# An antibody Fv against a helical face of the LprI N-terminal domain

The surface this antibody covers is mostly helical: an exposed isoleucine and tryptophan ringed by charged side chains, with a neighbouring helix on one side and a short loop at the end. It belongs to a lysozyme inhibitor LprI N-terminal domain-containing protein from an unclassified Lysobacter.

Target sequence: MLLPILLAAATCGLPPDSNLDSVIAFGNSTSYPLGMKTCKQLFPEHSDAYDAALKEWKAANVDKVKAGRGIIAEEGRRTGVDTIGMIRDNQIWLDERLRAAPKEQQTNSCNQLLKEIRGDGDGDPASGSNG

Starting Fv: VH: EVQLQQSGPELVKPGASVKMSCKASGYTDYPGIMHWVKQKPGQGLEWIGYIIIEYGSTKYNEKFKGKATLTSDKSSSTAYMELSSLTSEDSAVYYCARPLADNYWGQGTLVTVSA VL: DIVMTQSPATLSVTPGDRVSLSCRASQSVEFDLHWYRQKSHESPRLLIKYASTLQSGIPSRFSGSGSGSDFTLSINSVEPEDVGVYYCQNDEFNYITFGSGTKLEIK

The two are predicted to dock like this:
């Protein structure tokens, strides 16, 4: 799984009840474009599906991403830590692990990432390639 | 193909500073984590730190904080390392490397600190 | 910090010998362990990543095994070109650690 394991750790100091979904959406807005860019380079035959999924996800999550970025940036201002930069840098490190992984793991990771971007957890139809 | 081209050897006096470069070339749009590694003559490999060329963000081995300063120029895809307050302990070959994703190492920059 | 201890420090062998080089981490690194060979006056070259994945262009006589904290690089029939220093390396969340090295020599 390419998803940012450190995003969960970075949420340790945040208010527990109201903002988690927005913080997660912000984290995904840093990891999903990078992950899809890498997956297109590894599996160019699936580029249309990757692009469609990412476009749909961005459109559906604009407000959550904006709110989540605000929360993370305010925590950075409060603590004096570059929280936005730390999250970005961690995603870059995870992406390098994907690029370095064996081909079977690359295939599985890119398939799983596409599934997560599409929101397959509740059985909704995939939307990207029909657009 | 990716290539890491390092600047040439440096002969410097104790107490001075030296700045070396590592230019990454090739047809990648990967963000470019560049690691730096020290190797004293006849000794092992010591990780200094990394820089993310696109963003200029860095991480250092604690042993090299205050000794090494990493910078980058995104437009030329070049990483730089400056070593300050040089002593004979800084005489070494210094590599830039992208060890896992690409398995590329620069050819090394020899720094010799001599009175 | 993780400490990577390699043994033996030097290994002298005859061509055709089967050899094993050991790398031990001070704490579990799961599979995040990689092997390099450095020939004299050259940059290190990646042989094996993630404990056991042989890299393209590396002869099949090389193999890696292990997980957690104990790892082995094996050469099933040493050739004269295999002379060099072998390093294990861990990448733990943006921090790189190299092992102490094993020098492989031909008798």
């Amino acid at each position: 799984m390419l998803l940012p394991i450190l995003l969960a750790a970075a949420t340790c100091g945040l208010p527990p009840d109201s903002n988690l979904d927005s913080v997660i959406a912000f984290g995904n807005s840093t990891s999903y474009p990078l992950g899809m860019k890498t997956c297109k380079q590894l599996f160019p035959e699936h580029s249309d599906a990757y692009d469609a999924a990412l476009k749909e996800w961005k459109a559906a999550n604009v407000d959550k991403v904006k709110a989540g970025r605000g929360i993370i940036a305010e925590e950075g201002r409060r603590t004096g830590v570059d929280t936005i930069g730390m999250i970005r840098d961690n995603q870059i490190w995870l992406d390098e692990r994907l690029r370095a992984a064996p081909k079977e793991q690359q295939t599985n990771s890119c398939n799983q990432l596409l599934k997560e971007i599409r929101g397959d957890g509740d059985g909704d139809p995939a939307s990207g390639s029909n657009g | 193909e990716v290539q890491l081209q390092q600047s040439g050897p440096e002969l410097v006096k104790p107490g001075a500073s030296v700045k070396m470069s590592c230019k990454a070339s090739g047809y990648t749009d990967y963000p470019g984590i560049m690691h730096w590694v020290k190797q004293k003559p006849g000794q092992g490999l010591e990780w200094i730190g990394y820089i993310i060329i696109e963003y200029g963000s860095t991480k250092y081995n604690e042993k090299f904080k205050g000794k090494a300063t990493l910078t980058s120029d995104k437009s030329s895809s070049t990483a730089y390392m400056e070593l300050s307050s040089l002593t004979s302990e800084d005489s070494a070959v210094y590599y830039c490397a992208r060890p896992l994703a690409d398995n590329y190492w620069g050819q090394g920059t020899l720094v010799t600190v001599s009175a | 910090d993780i400490v990577m201890t390699q043994s033996p420090a030097t290994l002298s062998v005859t061509p055709g010998d089967r050899v094993s080089l050991s790398c031990r981490a001070s704490q579990s690194v799961e599979f995040d362990l990689h092997w390099y060979r450095q020939k004299s006056h050259e940059s290190p070259r990646l042989l094996i990543k993630y404990a056991s994945t042989l890299q393209s262009g590396i002869p099949s006589r090389f193999s890696g095994s292990g997980s957690g904290s104990d790892f082995t690089l094996s050469i099933n029939s040493v050739e004269p070109e295999d002379v060099g220093v072998y390093y294990c390396q861990n990448d733990e969340f943006n921090y790189i650690t190299f092992g102490s090295g094993t020098k492989l020599e031909i008798k």

All structures and binding effects here are computed rather than measured, and may be mistaken. Numbering runs sequentially along each chain, not by an antibody scheme. Antibody residues are labelled heavy or light, and all others are the target's. Each step applies paired substitutions to the running best, so neither can take sole credit or blame.

## The central helix and its flanks

Step 1 combines heavy I52H with light D91W. Heavy Ile52, in CDR-H2, lies against Asp89 and Ile92, and light Asp91, in CDR-L3, against Trp93. The pair is predicted to be severely harmful. The variant cannot be placed reliably on the target, so poorer hydrophobic packing and crowding near Trp93 are only guesses.

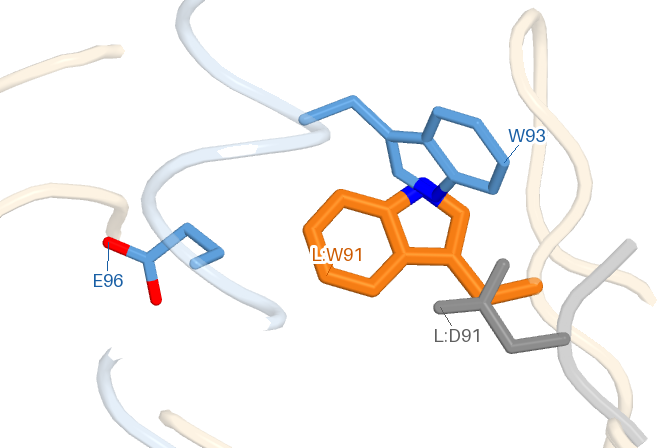
Light D91W beside Trp93 and Glu96, with the old side chain in gray, the new one in orange and target residues in blue. In every panel, a dashed line is a polar contact in that particular model; the text follows the consensus of the predictions, so the two can differ.

Step 2 makes heavy G32A and heavy A101V. Heavy Gly32 has no persistent contact, while heavy Ala101, in CDR-H3, grazes Glu96 and Ala100. This design scores above the start and becomes the running best. Heavy Val101 now rests on Glu96, and Trp93 gains heavy His35 and heavy Tyr50 as neighbours while losing light Phe93. The larger side chains may fill spare room and reseat the helix.

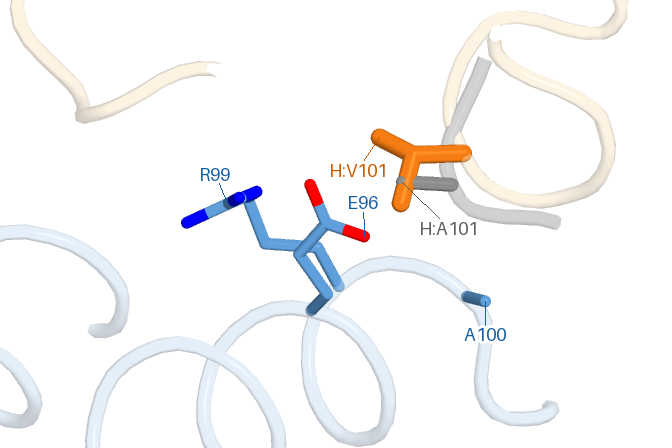
Heavy A101V with Glu96, Arg99 and Ala100.

Step 3 tries heavy D29Q and heavy Y55D. Heavy Asp29, in CDR-H1, makes a backbone hydrogen bond to Lys37, and heavy Tyr55 covers Arg88 and Ile92. The result is expected to be a much weaker binder. No dependable pose emerges, but trading a ring for a carboxylate beside the hydrophobic Ile92 is plausibly costly.

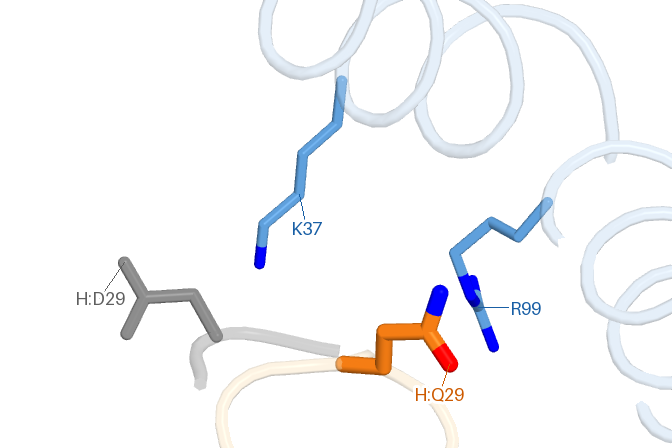
Heavy D29Q near Lys37 and Arg99, overlaid on the earlier design's pose.

Step 4 pairs heavy Y55F, at that same contact, with light D91Q, whose aspartate now forms a salt bridge with Arg97. Together they are predicted to be neutral, and neither is kept. Heavy Phe55 still covers Arg88 and Ile92, suggesting that the hydroxyl is dispensable. Light Gln91 only brushes Trp93 and Arg97, and heavy Ile33 loses its backbone hydrogen bond to Glu96. Light Phe93 settles against Arg97, perhaps compensating.

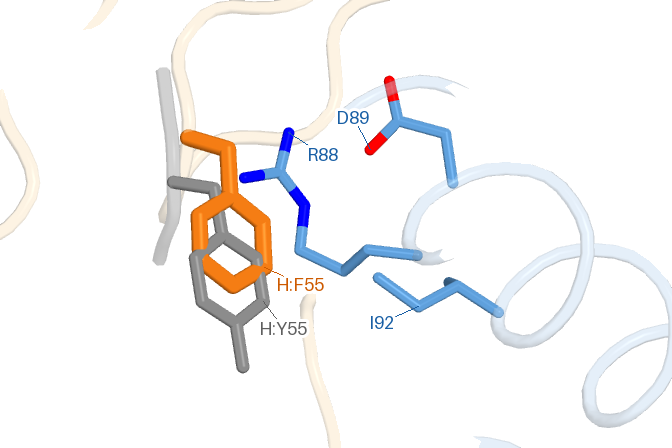
Heavy Y55F with Arg88, Asp89 and Ile92.

Step 5 introduces heavy Y30R and light F93I. Heavy Tyr30 leans on Arg99, while light Phe93 has no lasting partner. The substitutions are predicted to strengthen binding and are carried forward. Heavy Arg30 hydrogen-bonds to Thr38 and Gln41 and forms a salt bridge with Asp95, while light Ile93 meets Trp93 and Leu94. The arginine remains against the like-charged Arg99, but its reach across the helices and the added hydrophobic contact apparently outweigh any repulsion.

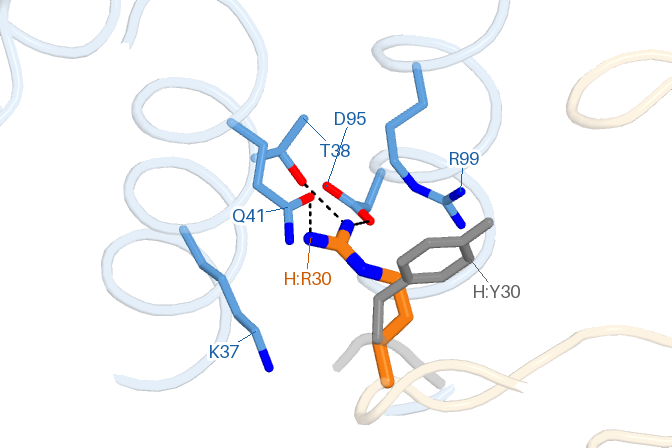
Heavy Y30R among Lys37, Thr38, Gln41, Asp95 and Arg99.

Step 6 alters CDR-H2 with heavy Y50D and heavy I52V. The tyrosine sits against Trp93, the isoleucine against Asp89 and Ile92. The variant scores below the running best. Heavy Asp50 holds no stable contact and the shorter heavy Val52 scarcely reaches its partners, so the hydrophobic centre is probably less well covered.

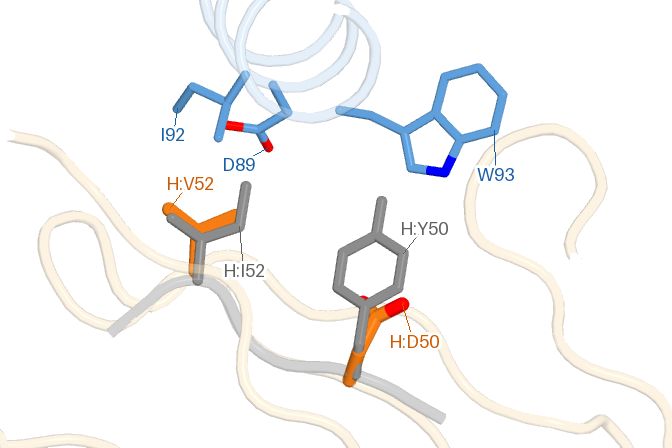
Heavy I52V and heavy Y50D with Asp89, Ile92 and Trp93.

## The end loop and the neighbouring helix

Step 7 makes light K49F and light D91P. Light Lys49, a framework residue, hydrogen-bonds to the backbone of Ala100, and light Asp91 pairs with Arg97. The combination is predicted to be strongly deleterious. There is no trustworthy pose to inspect, though neither new side chain could supply those polar interactions, and proline may distort CDR-L3.

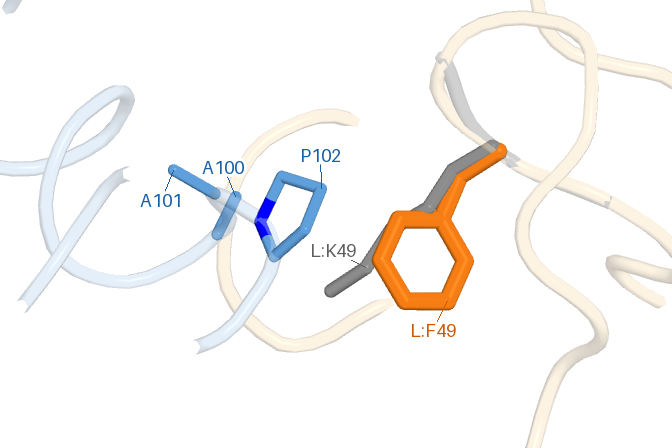
Light K49F near the target's Ala100, Ala101 and Pro102, overlaid on the earlier design's pose.

Step 8 brings heavy D29N and heavy V101S. Heavy Asp29 holds Lys37 by a salt bridge and a backbone hydrogen bond, and heavy Val101 rests on Glu96. A weaker binder is expected. Heavy Asn29 keeps only the backbone bond, and heavy Arg30 lets go of Thr38, Gln41 and Asp95. Heavy Ser101 gains a hydrogen bond to Glu96 and light Ile96 meets Trp93, but these seem not to repay the losses in CDR-H1.

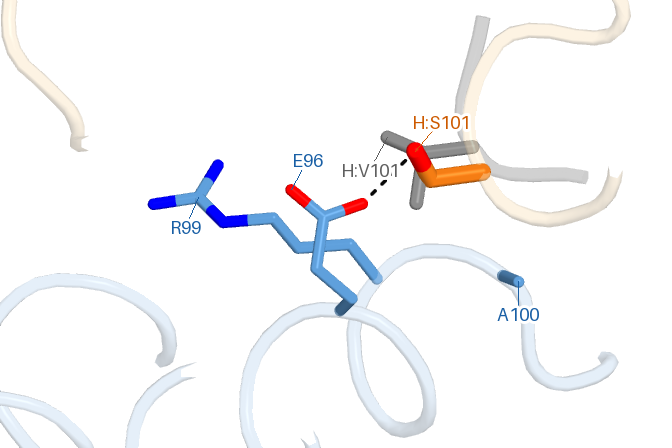
Heavy V101S with Glu96, Arg99 and Ala100.

Step 9 joins light K49I to light N94V. The lysine bonds to the Ala100 backbone, while the asparagine skims Asn90 and Trp93. This design scores far below the running best, and its placement is too uncertain to read contacts from. As in step 7, a hydrophobic residue replaces light Lys49, which hints that its hydrogen bond matters.

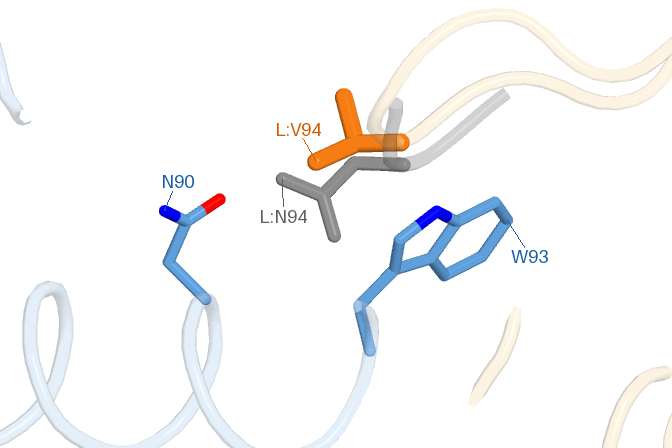
Light N94V near Asn90 and Trp93, overlaid on the earlier design's pose.

Step 10 tests heavy R30H and light Y50E. Heavy Arg30 links Thr38, Gln41 and Asp95, and light Tyr50, in CDR-L2, lies on the target's loop at Ala101 and Pro102. The change is predicted to weaken binding. Heavy His30 touches Lys37 and hydrogen-bonds to Gln41, Asp95 and Arg99, but lacks the salt bridge and the Thr38 bond. Light Glu50 merely grazes Gln105. The lost charge pair or the lost ring could each be responsible.

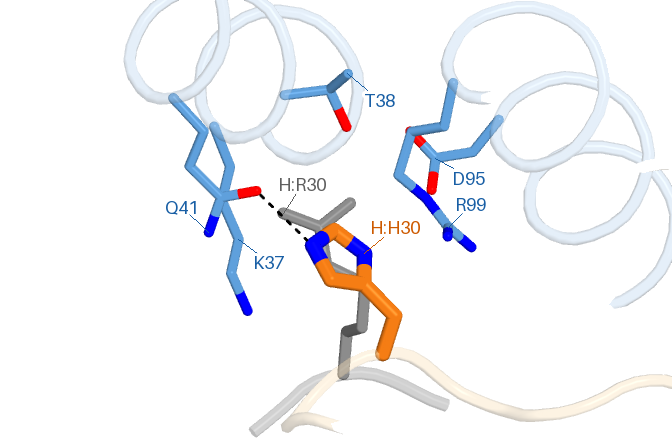
Heavy R30H among Lys37, Thr38, Gln41, Asp95 and Arg99.

## The contacts of CDR-H1 and CDR-L3

Step 11 makes heavy A32L and light D91E. Heavy Ala32 is in faint contact with Glu96, and light Asp91 has its salt bridge to Arg97. The pair is predicted to be beneficial and joins the running best. Light Glu91 lies against Trp93 and hydrogen-bonds to it, while a backbone hydrogen bond to Arg97 replaces the salt bridge. Its extra methylene may provide useful reach. Heavy Leu32 still only grazes Glu96, so contacts do not explain any contribution it makes.

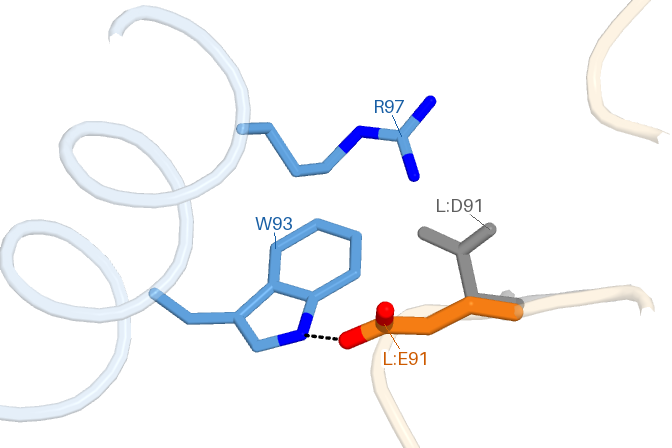
Light D91E with Trp93 and Arg97.

Step 12 combines heavy R30T, at the link to Thr38, Gln41 and Asp95, with light I93R, where isoleucine rests on Trp93. The substitutions are predicted to be harmful. Heavy Thr30 only brushes Lys37, Gln41 and Arg99, and light Arg93 hardly reaches Ile5 and Trp93. Light Tyr50 also slips off the target's Ala101. Light Asn94 moves against Trp93 and heavy Arg98 escapes the like charge of Arg99, but that is probably too little to replace the lost bonds and packing.

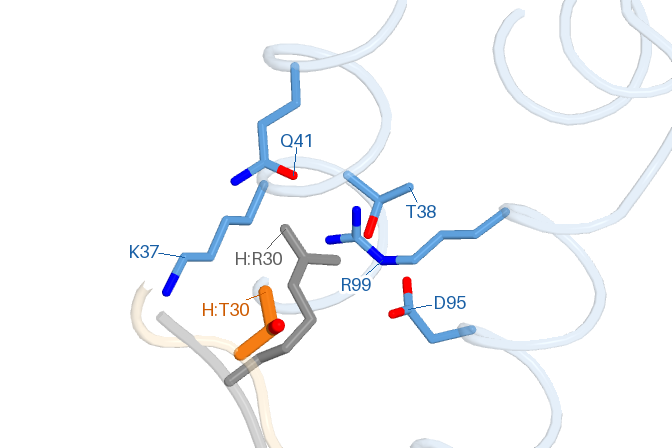
Heavy R30T among Lys37, Thr38, Gln41, Asp95 and Arg99.

Step 13 tries heavy N103D and light E92Q. Heavy Asn103 has no regular partner on the target, and light Glu92 just skirts Trp93. The change is predicted to be harmless but no help, and is not kept. Both positions remain peripheral, which likely explains why their charge matters little.

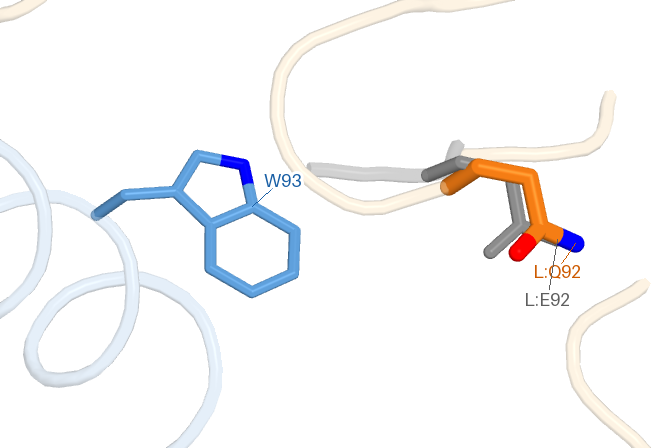
Light E92Q beside Trp93.

Step 14 makes heavy D29S and light E91L. Heavy Asp29 engages Lys37 and Gln41, and light Glu91 bonds to Trp93 and Arg97. The variant scores below the running best. Light Leu91 keeps the Trp93 packing without the hydrogen bonds, and heavy Ser29 only skims Gln41 and Arg99. Heavy Arg30 loses its polar partners as in step 8, suggesting that heavy Asp29 helps position it.

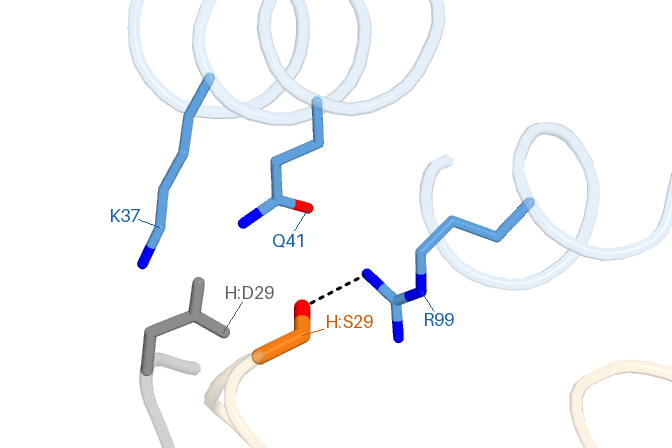
Heavy D29S with Lys37, Gln41 and Arg99.

## The whole interface

The best design overall comes from step 11 and is expected to be a much stronger binder than the start, with a confidently modelled interface. Relative to the start, it carries heavy Y30R, G32L and A101V, and light D91E and F93I.

Final Fv: VH: EVQLQQSGPELVKPGASVKMSCKASGYTDRPLIMHWVKQKPGQGLEWIGYIIIEYGSTKYNEKFKGKATLTSDKSSSTAYMELSSLTSEDSAVYYCARPLVDNYWGQGTLVTVSA VL: DIVMTQSPATLSVTPGDRVSLSCRASQSVEFDLHWYRQKSHESPRLLIKYASTLQSGIPSRFSGSGSGSDFTLSINSVEPEDVGVYYCQNEEINYITFGSGTKLEIK

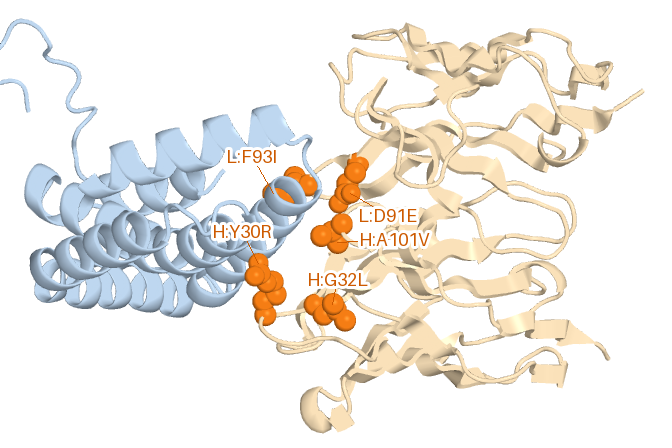
The final complex, with the target in pale blue, the binder in pale orange and side chains that differ from the start as orange spheres.

The predictions favor hydrophobic cover over Ile92 and Trp93, supplied by heavy Pro31, heavy Ile33, heavy Ile52, an aromatic ring at heavy 55 and light Ile93. Beside Trp93 they favor glutamate at light 91, which can both pack and hydrogen-bond. Further along, heavy Val101 ends up against Arg99, and the ring of light Tyr50 covers the loop.

Around that centre they favor matched polar partners: heavy Asp29 for Lys37, and a long, positive heavy Arg30 for Thr38, Gln41 and Asp95, with light Lys49 at the Ala100 backbone. Heavy Ser57, heavy Arg98 and light Asp32 meet Asp89, Glu96 and Arg97 respectively, though no step tests them. With the caution that every substitution has a companion, the predictions argue against turning the contacting tyrosines into acids, neutralizing heavy Asp29, shortening heavy Arg30 or heavy Ile52, making light 49 hydrophobic, or placing tryptophan or proline at light 91.